# Reading a Nanobody Interface on Ribosomal Protein L9

The target is chloroplastic 50S ribosomal protein L9 from Compsopogonophyceae: MTQKHISVLLLKDVEKLGNIGTINNVALGYARNFLIPQGLACVTTPGIQRAVQKDLLRKKEIEAENINQAQKLAVIIEGIQTFTIKKKVGKDDLIFGSVTNQEIANSLENTLQKSIDKKNIKVPTIKKVGVYEIDIKLHNSVNAKINLQVLGEE

The starting nanobody is: QVQLVESGGGLVQAGGSLRLSCAASGFTSSIYLMNWFRRAPGKEREFVAAILFDDGETFYTDSVQGRFTISRDHAKNTVSLQMNSLRPEDTAVYYCAALSKSRGPRYQYWGQGTRVTVSA

The site centers on a target helix bearing K72, V75, I76, E78, G79 and I80, together with target Q81 and N110 through K114. It offers a hydrophobic patch bordered by charged and polar groups.

All structures here are computed, and every verdict on binding is a prediction from a modeled interface, not a measurement. Numbering is sequential along each chain, and residues belong to the binder unless marked as the target's. Each variant is compared with the baseline, the best design so far.

## 1. Positions 52, 59 and 99

What follows from L to V at position 52 and F to Q at 59 in CDR2, with L to F at 99 in CDR3? The variant is predicted to be deleterious. L52 and F59 both cover target I76, so smaller or more polar replacements may weaken that cover, though no reliable pose emerges.

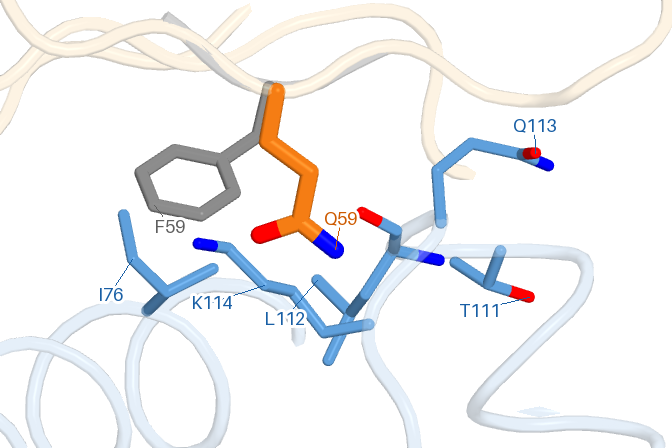
F to Q at 59, overlaid on the baseline pose near target I76 and K114, with the old side chain gray, the new orange and the target blue. These views use one predicted model apiece and draw its polar contacts as dashes; the text goes by what most predictions agree on, which may be fewer bonds.

## 2. Positions 35, 52, 55 and 59

What about N to D at position 35, L to Y at 52, D to A at 55 and F to Q at 59? These are predicted to destabilize the complex greatly. Baseline N35, in CDR1, hydrogen-bonds to the target G79 backbone, and D55 pairs with target K72. The new pose is uncertain, but aspartate lacks asparagine's donor and alanine has no charge.

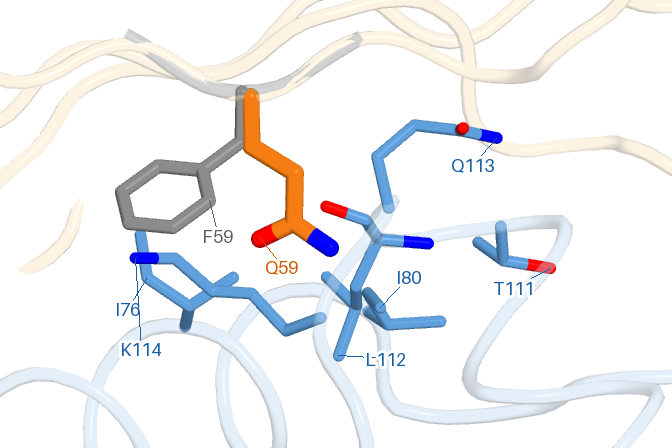
F to Q at 59, overlaid on the baseline pose near target I76, I80 and K114.

## 3. Positions 33 and 57

How do L to Q at position 33 and E to Q at 57 fare? They are predicted to be strongly deleterious. L33 rests against target V75 and I76, while E57 pairs with target K114. Burying a polar amide may be costly, although the variant cannot be placed reliably.

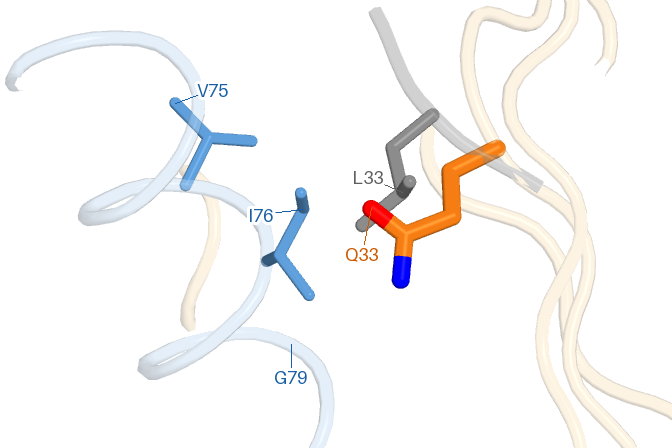
L to Q at 33 beside target V75, I76 and G79.

## 4. Positions 33, 57 and 108

Suppose Q to N at position 108 joins L to Q at 33 and E to Q at 57? Marked destabilization is again predicted. Q108 hydrogen-bonds to the target G79 backbone, which shorter asparagine might miss, but there is no dependable pose to check.

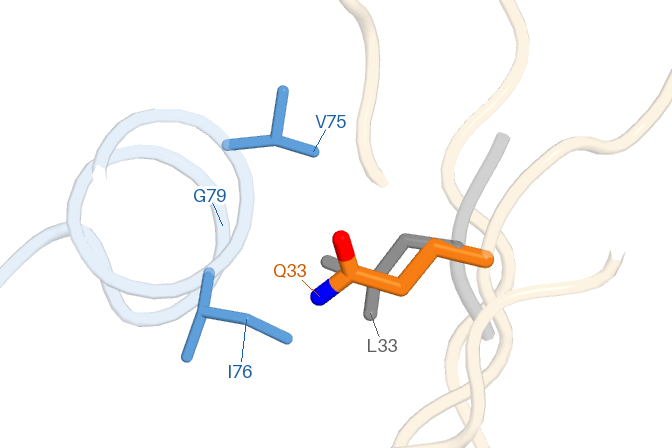
L to Q at 33 with target V75, I76 and G79.

## 5. Positions 32, 59 and 108

What comes of Y to A at position 32, F to E at 59 and Q to M at 108? The set is predicted to be neutral, so the baseline stays. A32 only grazes target V75, where tyrosine packed, and M108 retains packing without the hydrogen bond. E59 keeps contact with target I76 and takes over E57's salt bridge to target K114, perhaps offsetting those losses.

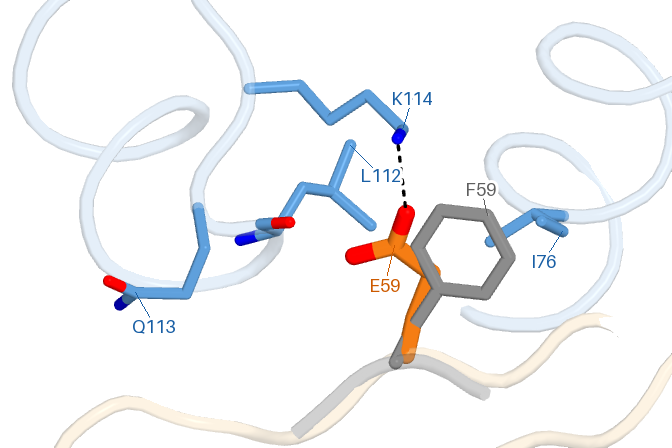
F to E at 59 near target I76 and K114.

## 6. Positions 57 and 108

What if a charge moves, through E to Q at position 57 and Q to E at 108? This is predicted to be beneficial and becomes the baseline. Position 57 gives up its bridge to target K114, and E108 hydrogen-bonds to target Q81 instead of G79. D54 gains a salt bridge with target K72, so the benefit may be partly indirect.

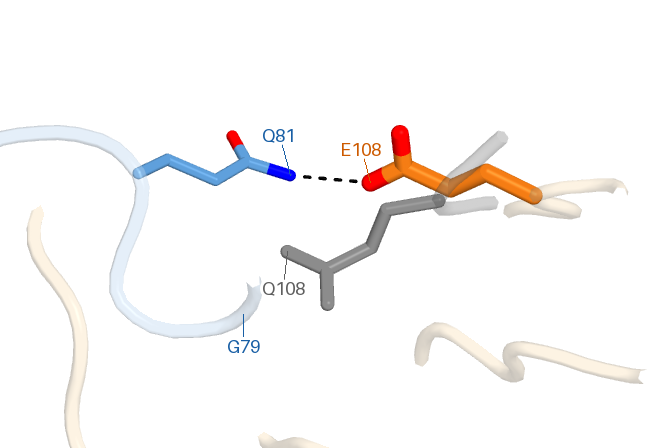
Q to E at 108 beside target G79 and Q81.

## 7. Positions 55 and 106

How does the complex respond to D to N at position 55 and R to G at 106? It is predicted to be destabilized. Their respective salt bridges to target K72 and E78 vanish, and L33 and L52 lose packing. These charges may help seat the loops on the helix.

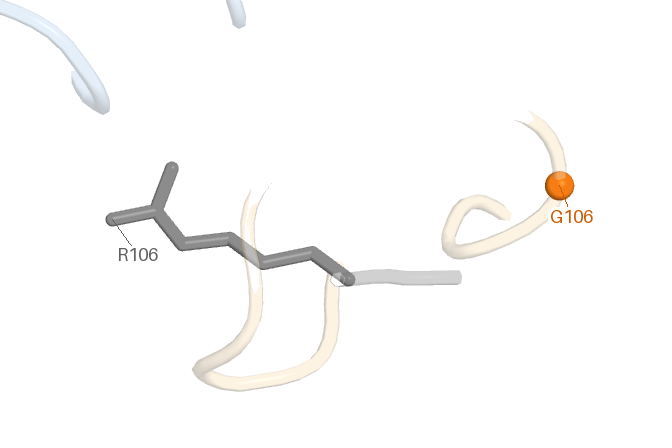
R to G at 106, with the old binder overlaid on the new pose and no target residue near enough to draw.

## 8. Positions 99, 102 and 107

Within CDR3, what do L to G at position 99, S to E at 102 and Y to F at 107 do? They are predicted to stabilize the complex, and all carry forward. F107 lies against target G79 and Q81, whereas tyrosine had no lasting contact, and P105 reaches target V75 and E78. Neither G99 nor E102 engages the target steadily. The loop may settle differently, outweighing the loss of L33's packing and R106's salt bridge.

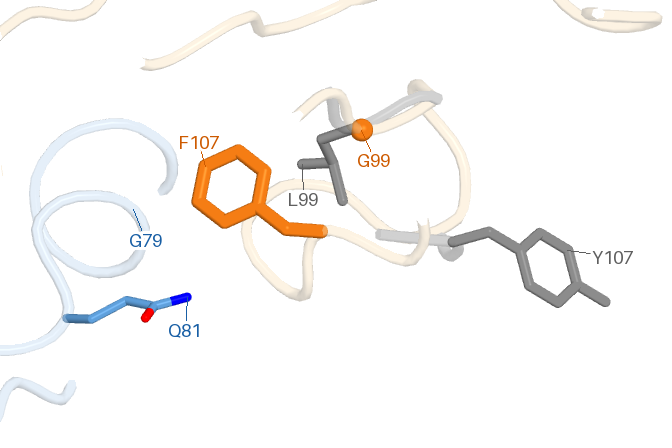
Y to F at 107 and L to G at 99, with target G79 and Q81 and the old binder overlaid on the new pose.

## 9. Positions 33 and 108

Where do L to Y at position 33 and E to Q at 108 lead? The prediction is neutral, leaving the baseline unchanged. Y33 meets target V75 and G79, where leucine only brushed the helix, and Q108 hydrogen-bonds to target G79 and Q81, where glutamate had disengaged. Losing D54's bridge to target K72 may cancel these gains.

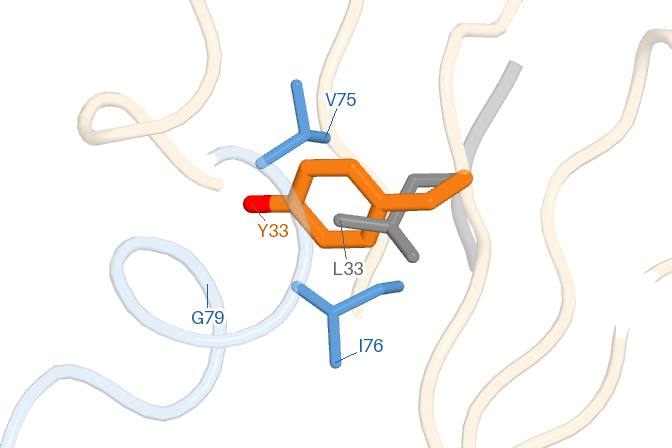
L to Y at 33 beside target V75, I76 and G79.

## 10. Positions 33, 35, 55 and 107

And L to F at position 33, N to Y at 35, D to N at 55 and F to I at 107? Together they are predicted to be highly deleterious. No trustworthy pose results. Tyrosine may crowd target G79, N55 lacks the charge that paired with target K72, and isoleucine lacks F107's flat ring.

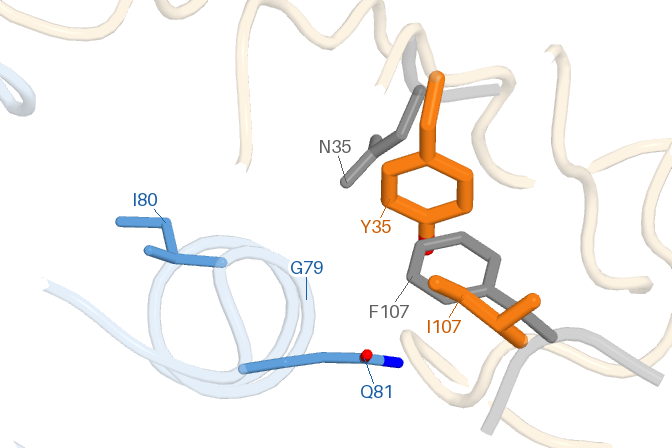
N to Y at 35 and F to I at 107, overlaid on the baseline pose near target G79, I80 and Q81.

## 11. Positions 33, 100, 105 and 108

What happens when L to Y at position 33 and E to Q at 108 come with S to L at 100 and P to A at 105? This variant is predicted to be beneficial and is the new baseline. Y33 spans target V75, I76 and G79, Q108 bonds to the target G79 backbone, and D54 keeps its bridge. A105 retains target V75 but leaves E78, while L100 makes no stable contact. Since the first pair alone is neutral, the additions appear to matter, perhaps by relaxing CDR3.

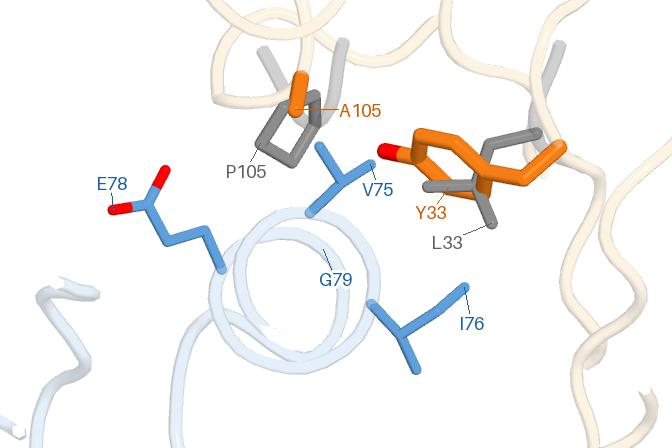
P to A at 105 and L to Y at 33 near target V75, I76, E78 and G79.

## 12. Positions 35, 52, 54 and 102

What should we expect from N to D at position 35, L to W at 52, D to E at 54 and E to D at 102? Severe destabilization is predicted. W52 keeps leucine's contacts with target K72 and I76, but the binder shifts, possibly to accommodate its bulk. E54 forms no salt bridge despite its charge, and Y32, Y33 and F47 lose contacts.

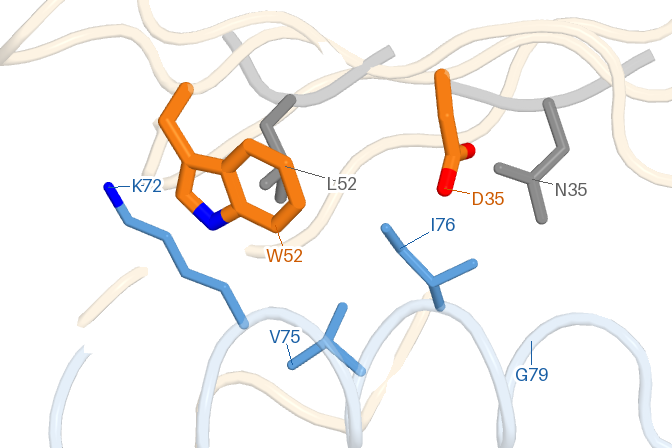
L to W at 52 and N to D at 35 near target K72, I76 and G79.

## 13. Positions 33, 57, 102 and 105

What if starting residues return, with Y to L at position 33, Q to E at 57, E to S at 102 and A to P at 105? The combination is predicted to be strongly deleterious. E57 bridges target K72 and K114, but D54 loses its bridge, and positions 33 and 50 release target I76. The new charge pairs apparently cannot compensate.

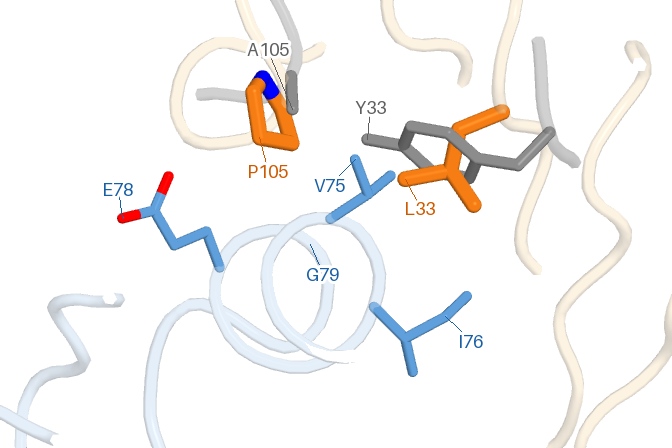
Y to L at 33 and A to P at 105 near target V75, I76, E78 and G79.

## 14. Positions 32, 50, 54 and 59

How about Y to N at position 32, A to S at 50, D to L at 54 and F to R at 59? They are predicted to destabilize the complex substantially. With the pose unresolved, we can only infer causes: polar groups replace packing against target V75 and I76, target K72 loses an acidic partner, and arginine may repel target K114.

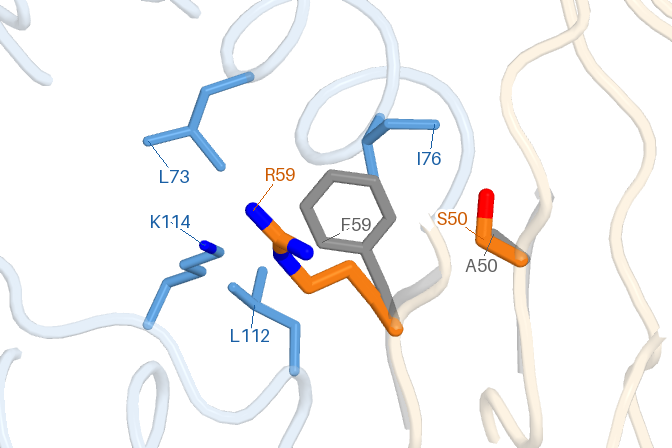
F to R at 59 and A to S at 50, overlaid on the baseline pose near target I76 and K114.

## 15. Positions 50, 59, 106 and 108

What results from A to I at position 50, F to Q at 59, R to Q at 106 and Q to H at 108? A large deleterious effect is predicted. Q59 gains hydrogen bonds to the backbone of target T111 and L112, but the pose moves, and Q106 and H108 scarcely reach the helix. The larger I50 still touches target I76 and may push Y33 off it.

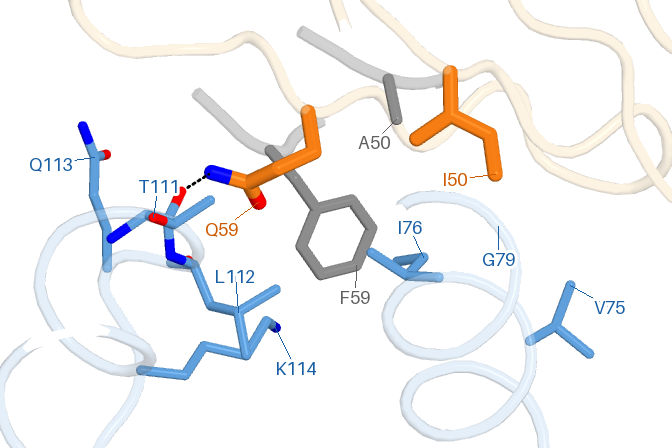
F to Q at 59 and A to I at 50 near target I76, T111 and L112.

## The design and its lessons

Variant 11 is best overall, incorporating variants 6 and 8 with position 108 restored to Q. Its interface is confidently modeled, and it is predicted to bind far better than the start: QVQLVESGGGLVQAGGSLRLSCAASGFTSSIYYMNWFRRAPGKEREFVAAILFDDGQTFYTDSVQGRFTISRDHAKNTVSLQMNSLRPEDTAVYYCAAGLKERGARFQYWGQGTRVTVSA

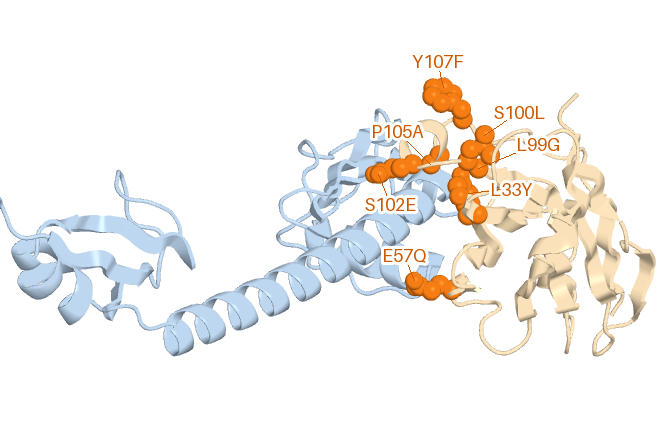
The final complex, with the target pale blue, the binder pale orange and side chains that differ from the start as orange spheres.

The predictions favor hydrophobic cover over target V75, I76 and I80: aromatics at binder positions 32, 33, 37, 47 and 59, leucine at 52, and small alanines at 50 and 105. Around this patch, they favor aspartates at 54 and 55 facing target K72, and glutamines at 57 and 108 bonding to target Q69 and the G79 backbone. Framework T61 and D62 hold the backbone at target N110.

Because replacements come in groups, individual blame is uncertain. Still, the predictions disfavor variants that put glutamine at 33 or 59, resize L52, replace N35 or remove either aspartate facing target K72. An added salt bridge or hydrogen bond does not appear to repay lost packing on target I76.